Nanobody design against a TIR domain protein from Acidobacteriota

Target, a TIR domain-containing protein from unclassified Acidobacteriota (possibly one domain of it): MSYKAFVSSTVKDIDLARDLAQRLEGAGIKVNAVDKAAASGEVISTKIKRALTEADEVFVILTQESLDNSNLMFEIGAASSLRKRITPIVVGLEPGELPSIIRNLKYVRYPDVGKYIEGLERQAKAA

Starting nanobody: QVQLVESGGGLVQPGRSLRLSCAASGYTISKKLMAWYRQAPGKQRELVASIYRSNRTEYADSVKGRFTISRDNGKNTVYLQMNSLKPEDTAVYYCNVPSRGYWGQGTQVTVSS

The predicted pose of the binder on its target:
């Protein structure tokens, strides 16, 4: 059975989102969507909302450039209200720089993401 | 065609320093995520250092404080300054463009008495 992931980032962080998506798919995890949280005022498509609803885990790319992006924070809030497993991928940030909504989550530093994905793969196989 | 060519590896004594270079051609490294990985014999390849779009950097815990990643956009080259080298740093070091899956050929670093 396919474990499904949703990856959220800003446009500026697309390289990181692509890297994460490639690693997830290499480990047998289906990436339902890689959402580029747009500049303020853009409407989130029905396809993106469905992909979020169907995901087993929501990955959020957080960089210095993304901390004040309202659409990204909206997607985190939406995932939280759906009771999704949310895993922030913290890129080049210190713990004191993280928004409070993120500090309450079990986040993963970008250098450790490979080990995190290996853990997901092992859990799927052990079950 | 994209090429990443690592250089600067070698055999050194513990406590010494090396500077690795990764010259890129066919790909402009300015404002791109670039990374150094390493692979010791019989081990999985591990991320060592990243330099992000913003030039912020991040390191594996095992090298933090000893290694520094940087880049020179004019030379289209990424560097890894490795200080206070330890035997456990012995590995082939690879330059990488994570979002595109581009890898260099690797350069051997051996730290031994």
């Amino acid at each position: 059975m396919s474990y499904k992931a949703f990856v959220s980032s800003t446009v500026k962080d697309i390289d990181l989102a692509r890297d994460l998506a490639q690693r997830l798919e290499g480990a047998g995890i289906k990436v339902n969507a890689v959402d580029k949280a747009a500049a303020s005022g853009e409407v989130i498509s029905t396809k993106i909302k469905r992909a979020l609803t169907e995901a087993d885990e929501v990955f959020v790319i957080l960089t210095q450039e993304s901390l004040d992006n309202s659409n990204l924070m909206f997607e985190i809030g939406a995932a939280s209200s759906l009771r999704k497993r949310i895993t922030p991928i913290v890129v080049g940030l210190e713990p004191g720089e993280l928004p409070s909504i993120i500090r309450n989550l079990k986040y993963v530093r970008y250098p450790d993401v490979g080990k995190y994905i290996e853990g997901l793969e092992r859990q799927a196989k052990a079950a | 065609q994209v090429q990443l060519v690592e250089s600067g590896g070698g055999l050194v004594q513990p406590g010494r320093s090396l500077r690795l270079s990764c010259a890129a051609s066919g790909y402009t490294i300015s404002k791109k995520l670039m990374a150094w990985y390493r692979q010791a014999p019989g081990k999985q390849r591990e991320l060592v250092a990243s330099i992000y779009r913003s030039n912020r950097t991040e390191y594996a815990d095992s090298v933090k404080g000893r290694f520094t990643i940087s880049r020179d956009n004019g030379k289209n080259t990424v560097y890894l300054q490795m200080n206070s080298l330890k035997p456990e740093d012995t590995a082939v070091y690879y330059c990488n463009v994570p979002s595109r899956g581009y890898w260099g050929q690797g350069t051997q670093v051996t730290v031994s008495s």

The target site took in helix residues D15, L16, R18, D19, Q22, R23, E97, Y110, P111 and E118, strand residues V90 and V91, and loop residues K12, D13, T63 to E65, G92, L93 and R109. Numbering runs sequentially along each chain, without an antibody scheme. All structures and effects on binding were computed, not measured.

Every mutation was in the nanobody, and each design was built on and compared with the current lead. Initially that was the starting sequence, which could not be placed reliably on the target.

Design 1 changed Y to T at position 52 (CDR2) and P to I at position 98 (CDR3), and was predicted to weaken binding. Neither it nor the lead had a dependable pose, so contacts could not explain the difference.

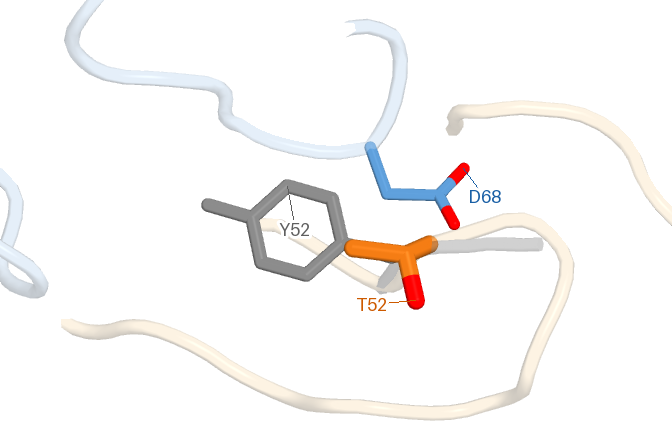
Y to T at position 52 near target D68, with the old binder laid onto the new pose; old side chains are gray, new ones orange and target residues blue. Here and below, any dashes link polar atoms that lie close in one sampled model; a bond that most other predictions lack is treated as absent in the text.

Design 2 made two CDR2 mutations, Y to F at position 52 and S to Y at position 54. Predicted affinity was lower. Removing one hydroxyl and adding a ring nearby left the placement uncertain.

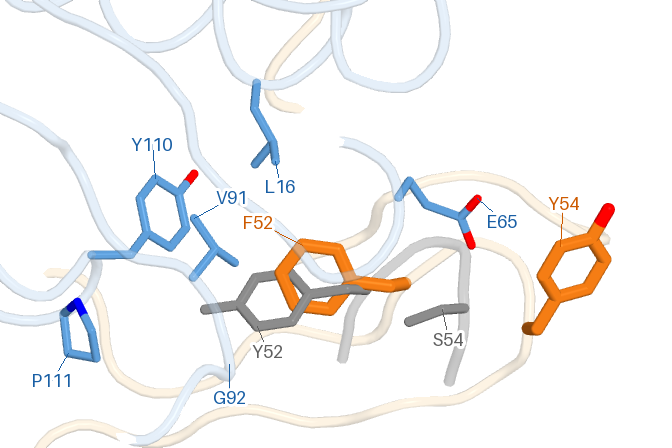
Y to F at position 52 and S to Y at position 54, with target L16, E65, V91, G92 and Y110.

In design 3, R to Y at position 56 (CDR2) and S to L at position 99 (CDR3) were expected to hurt. Again there was no trustworthy complex to interpret.

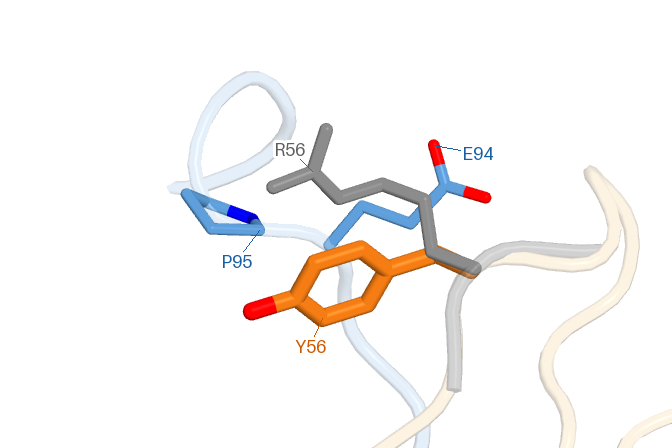
R to Y at position 56 near target E94 and P95, with the old binder laid onto the new pose.

Design 4 combined P to I at position 98 with S to G at position 99, and was predicted to strengthen binding greatly. A defined pose emerged, with binder I98 resting against target D19 and Y110, and binder G99 grazing target D15, R18, D19 and Q22. Isoleucine probably supplied a nonpolar surface for the tyrosine ring, while glycine let the loop lie close to the helix. Isoleucine had also been in design 1, so it was no guarantee of a gain. This became the current lead, with both mutations carried forward.

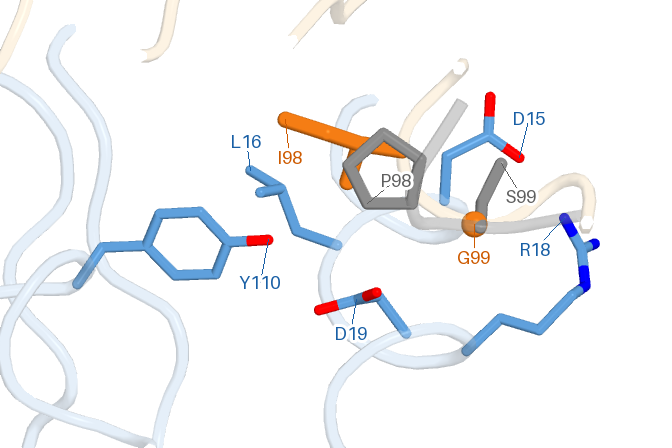
P to I at position 98 and S to G at position 99, with target D15, L16, R18, D19 and Y110.

Design 5 changed I to N at position 98 and G to P at position 99. Predicted affinity fell sharply, and the pose became unreliable. A polar amide may have been a poor partner for target Y110, and proline would have restricted the backbone beside the target helix.

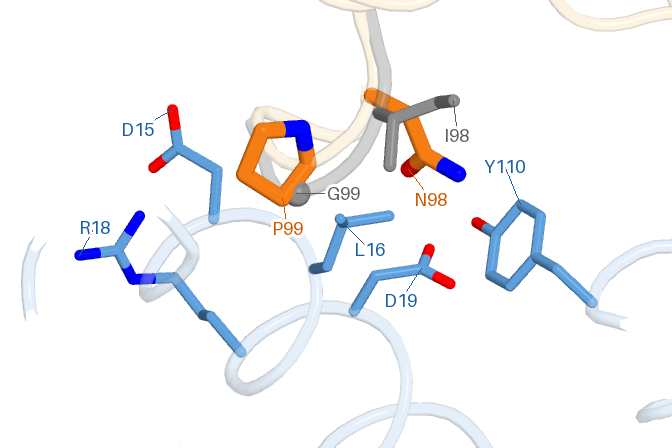
I to N at position 98 and G to P at position 99, laid onto the earlier pose with target D15, L16, D19 and Y110.

Design 6, with R to P at position 56 and I to H at position 98, was expected to hurt badly. In the lead, binder R56 formed a salt bridge with target E97 and hydrogen bonds to target Q64 and the G92 backbone. Proline could offer none of these, histidine made position 98 more polar, and no clear pose survived.

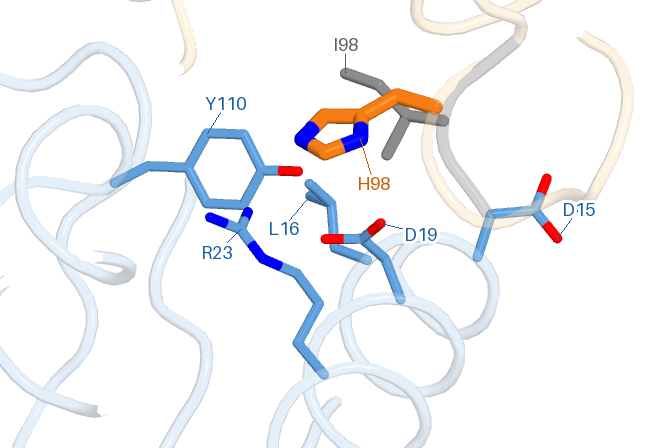
I to H at position 98, laid onto the earlier pose with target L16, D19 and Y110.

Design 7 changed S to G at position 54 and R to K at position 100 (CDR3), and predicted affinity was higher. Binder position 54 gave up a faint contact with target Q64. Binder K100, like the arginine before it, paired with target D15 while sitting near the like-charged target R18. The contacts did not explain the gain or show which mutation produced it. Both were kept in the new current lead.

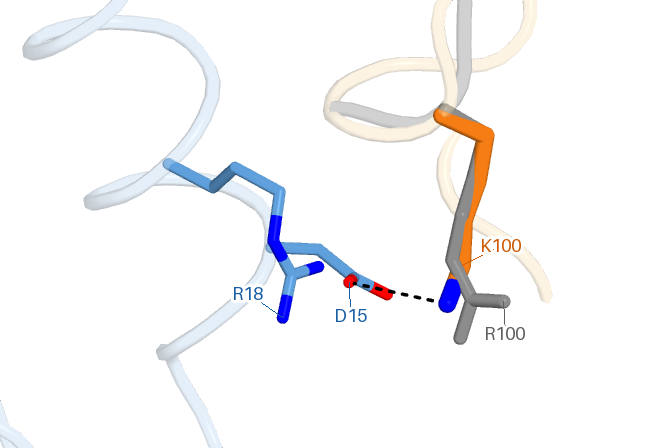
R to K at position 100, with target D15 and R18.

In design 8, E to Q at position 58 (CDR2) and K to G at position 100 were predicted to weaken binding greatly. Binder Q58 still hydrogen bonded to the target G92 backbone and added contacts with target V90 and V91, but lacked the glutamate's salt bridge to target R109. Binder G100 lost hold of target D15. Binder K32 took over that pairing and binder L33 gained contacts, while binder Y52 and R56 lost some. The substitutes apparently did not make up for the original charge pairs.

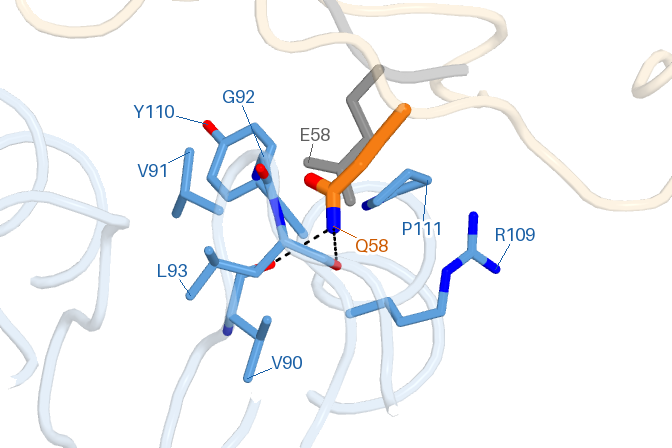
E to Q at position 58, with target V90, V91, G92, R109 and P111.

Design 9 changed R to M at position 53 (CDR2) and R to I at position 56. Predicted affinity was much lower. Binder R53 had formed salt bridges with target D13 and E65, and had lain against target K12, hydrogen bonding to its backbone. Methionine only brushed target E65, and isoleucine only brushed target G92. Nonpolar side chains seemed ill suited to this acidic stretch.

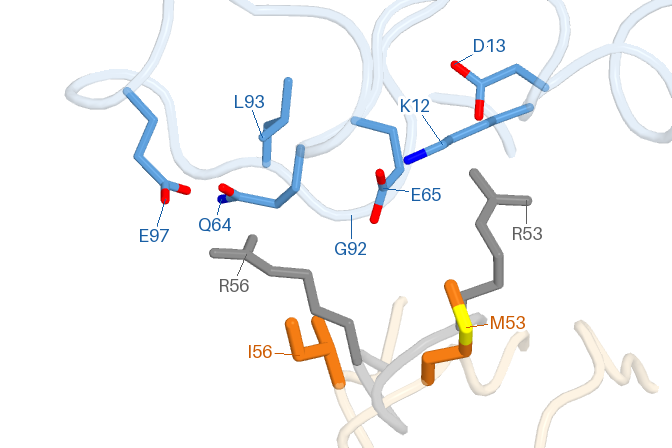
R to M at position 53 and R to I at position 56, with target K12, D13, Q64, E65, G92 and E97.

Design 10 paired Y to W at position 59 (CDR2) with I to S at position 98, and was expected to hurt considerably. Binder position 59 kept its backbone hydrogen bond to target R109. Where binder I98 had nestled against target L16, D19 and Y110, serine made only glancing contacts, so lost packing was the likelier cause.

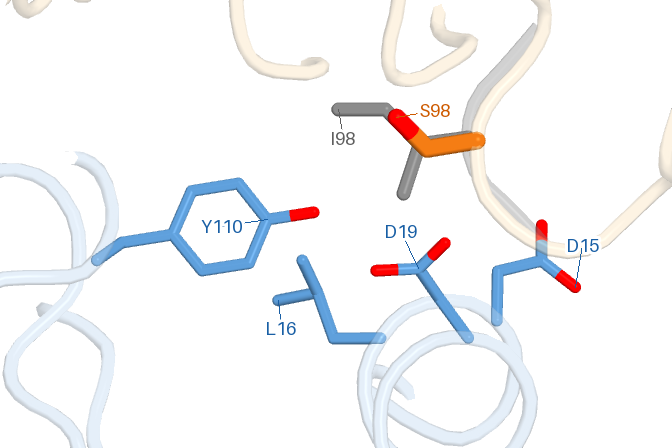
I to S at position 98, with target D15, L16, D19 and Y110.

For design 11, Y to L at position 59 and G to D at position 99 gave a much lower predicted affinity. The backbone bond at binder position 59 again persisted. Binder D99, however, pressed a negative charge against target D15, and binder K100 lost its salt bridge to that residue. Charge repulsion plausibly disturbed the loop.

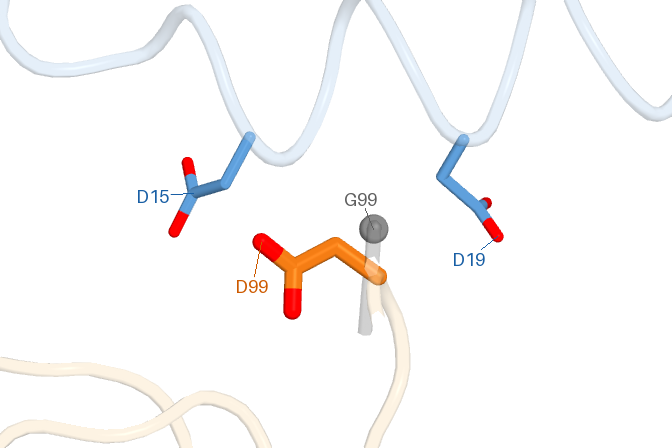
G to D at position 99, with target D15 and D19.

Design 12 changed L to G at position 33 (CDR1) and I to D at position 98. It was predicted to weaken binding severely and had no settled pose. Both original side chains had leaned on target L16, so the pair removed its nonpolar cover and would have brought a carboxylate close to target D19.

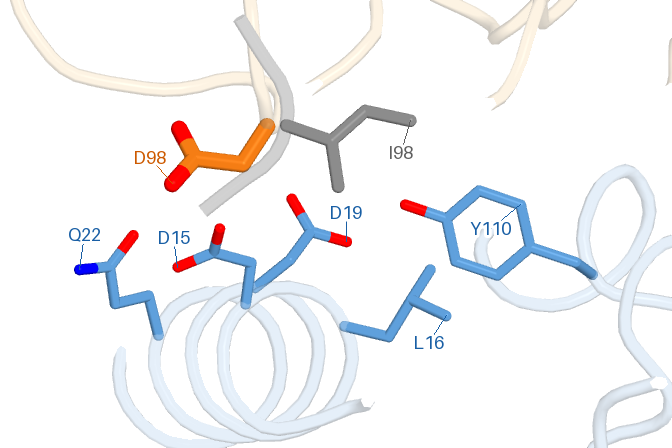
I to D at position 98, laid onto the earlier pose with target D15, L16, D19 and Y110.

In design 13, R to Y at position 56 and K to E at position 100 were expected to hurt greatly. The nanobody could no longer be placed with confidence. Tyrosine had no charge to pair with target E97, and glutamate would have turned attraction to target D15 into repulsion.

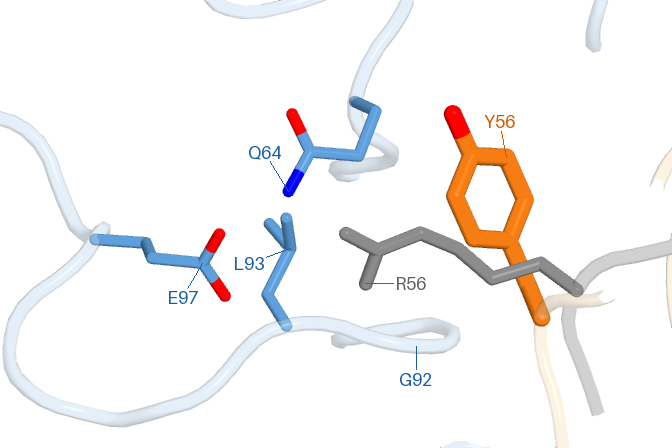
R to Y at position 56, with target Q64, G92, L93 and E97.

Design 14 changed E to D at position 58 and G to I at position 99, and predicted affinity was lower. Binder D58 kept the contacts with target G92 and P111 but lost the salt bridge to target R109, perhaps because it was too short. Binder I99 lay against target D15, and binder K100 lost its pairing there. Binder Y52 shifted from target G92 and Y110 toward D13 and L16.

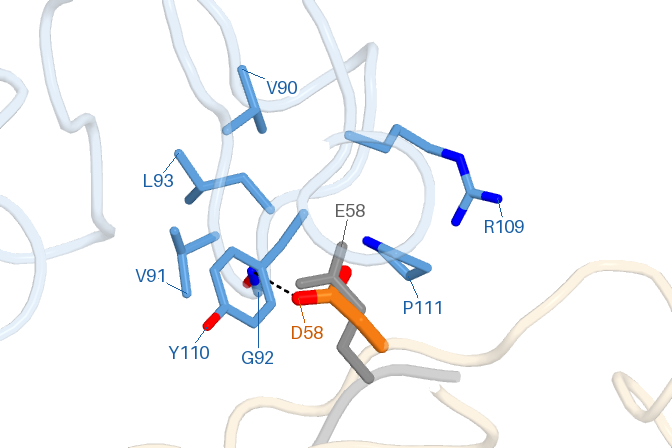
E to D at position 58, with target G92, R109 and P111.

Design 15, with L to T at position 33 and Y to T at position 52, was predicted to weaken binding substantially. In the lead, binder L33 met target L16 and binder Y52 lay across target V91, G92 and Y110. The variant adopted a different pose, with binder T33 at target Q64 and G92, and binder T52 along target G92, L93 and E94. The threonines were probably too small and polar to hold the original patch.

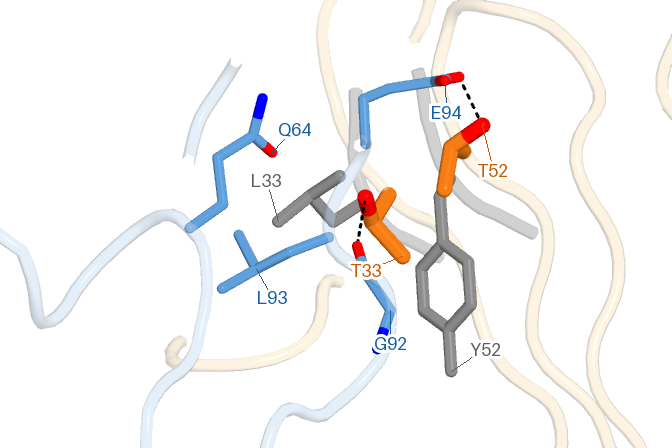
L to T at position 33 and Y to T at position 52, with target Q64, G92, L93 and E94 and the old binder laid onto the new pose.

Design 16 changed S to Y at position 50 (CDR2) and G to A at position 99. Predicted affinity dropped steeply, and the placement became uncertain. Binder S50 had just reached target Y110, and binder G99 had skimmed the helix around target D15. Either position may have lacked room for more bulk.

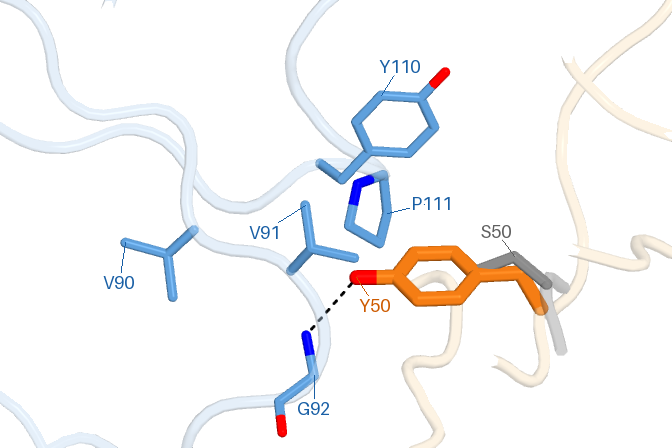
S to Y at position 50, with target V91, G92, Y110 and P111.

In design 17, R to P at position 53 and Y to M at position 59 were expected to hurt markedly. Binder M59 retained the backbone bond to target R109, but binder P53 made no lasting contact, and binder Y52 lost touch with target Y110. The arginine's missing links to target K12, D13 and E65 were the most evident explanation.

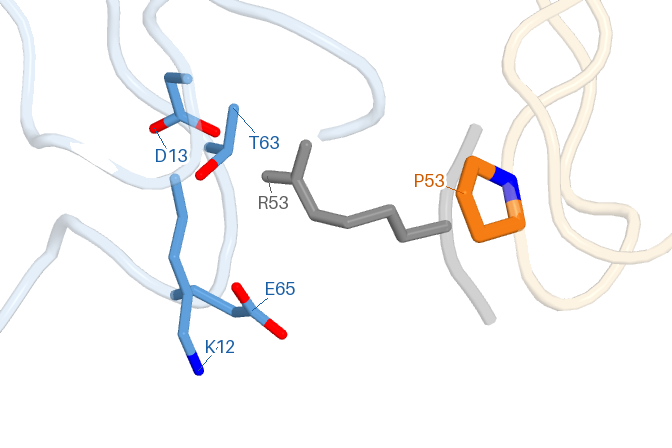
R to P at position 53, with target K12, D13, T63 and E65.

Design 18 changed R to Y at position 53 and E to H at position 58, giving a far lower predicted affinity. No reliable pose remained. The rings replaced charges that had paired with target D13 and E65 on one side and target R109 on the other, probably removing anchors at both places.

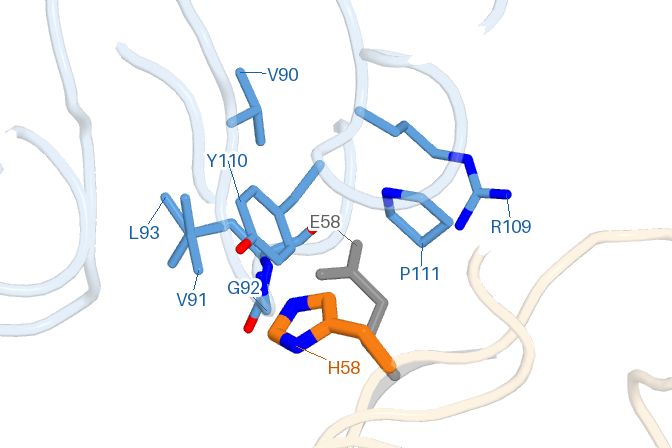
E to H at position 58, laid onto the earlier pose with target G92, R109 and P111.

Design 19 combined R to K at position 56 with G to L at position 99, and was predicted to weaken binding greatly. Its pose was also unresolved. Lysine kept the charge but may not have spanned target Q64, G92 and E97 as arginine's broad guanidinium group did. Leucine could equally have crowded the target helix.

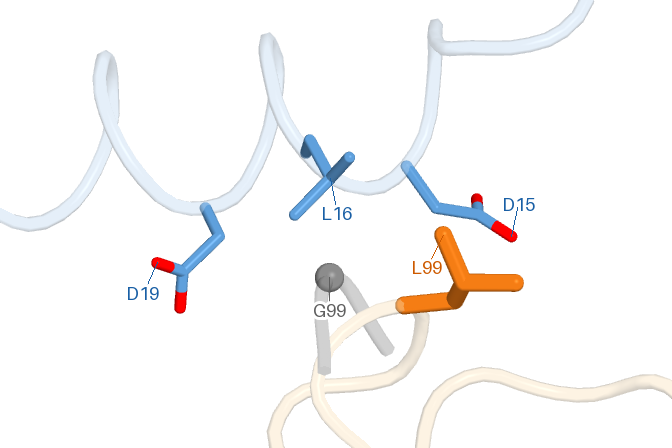
G to L at position 99, laid onto the earlier pose with target D15, L16 and D19.

Design 7 was the best overall, with a confidently modelled interface and a much higher predicted affinity than the start. It carried S to G at position 54, P to I at position 98, S to G at position 99 and R to K at position 100.

Final nanobody: QVQLVESGGGLVQPGRSLRLSCAASGYTISKKLMAWYRQAPGKQRELVASIYRGNRTEYADSVKGRFTISRDNGKNTVYLQMNSLKPEDTAVYYCNVIGKGYWGQGTQVTVSS

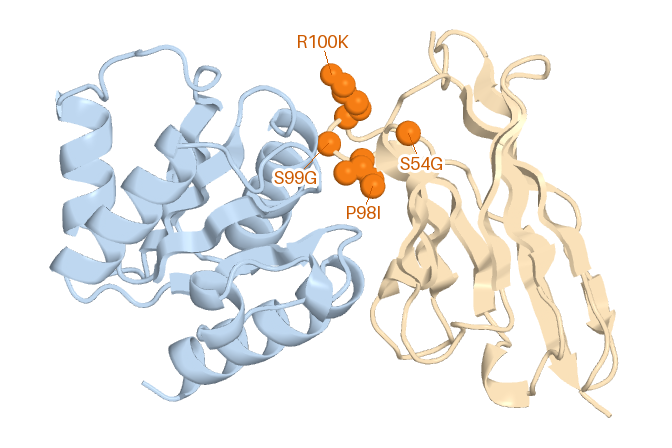
The final complex, with the target pale blue, the binder pale orange and side chains that differ from the start as orange spheres.

Because mutations always came in pairs, preferences at single positions remained inferences. The predictions favored a nonpolar core, with binder L33 and I98 against target L16, I98 also against target Y110, and binder Y52 over target V91, G92 and Y110. Around it they favored matched charges: binder R53 for target D13 and E65, R56 for target E97, E58 for target R109, and lysine or arginine at binder position 100 for target D15. Glycine was preferred at binder position 99, beside the helix.

Binder position 59 bonded through its backbone, though no replacement there appeared in an improved design. The nanobody framework also made contacts that were never varied: Y37 with target R23, Q44 with target E118, L47 with target Y110 and P111, and D61 with target R109.

The predictions argued against small or polar replacements at binder positions 33, 52 and 98, added bulk at 50 or 99, and acidic residues at 98 to 100, facing target D15 and D19. They also disfavored replacing binder R53, R56 or E58, including the charge-preserving swaps tried at 56 and 58.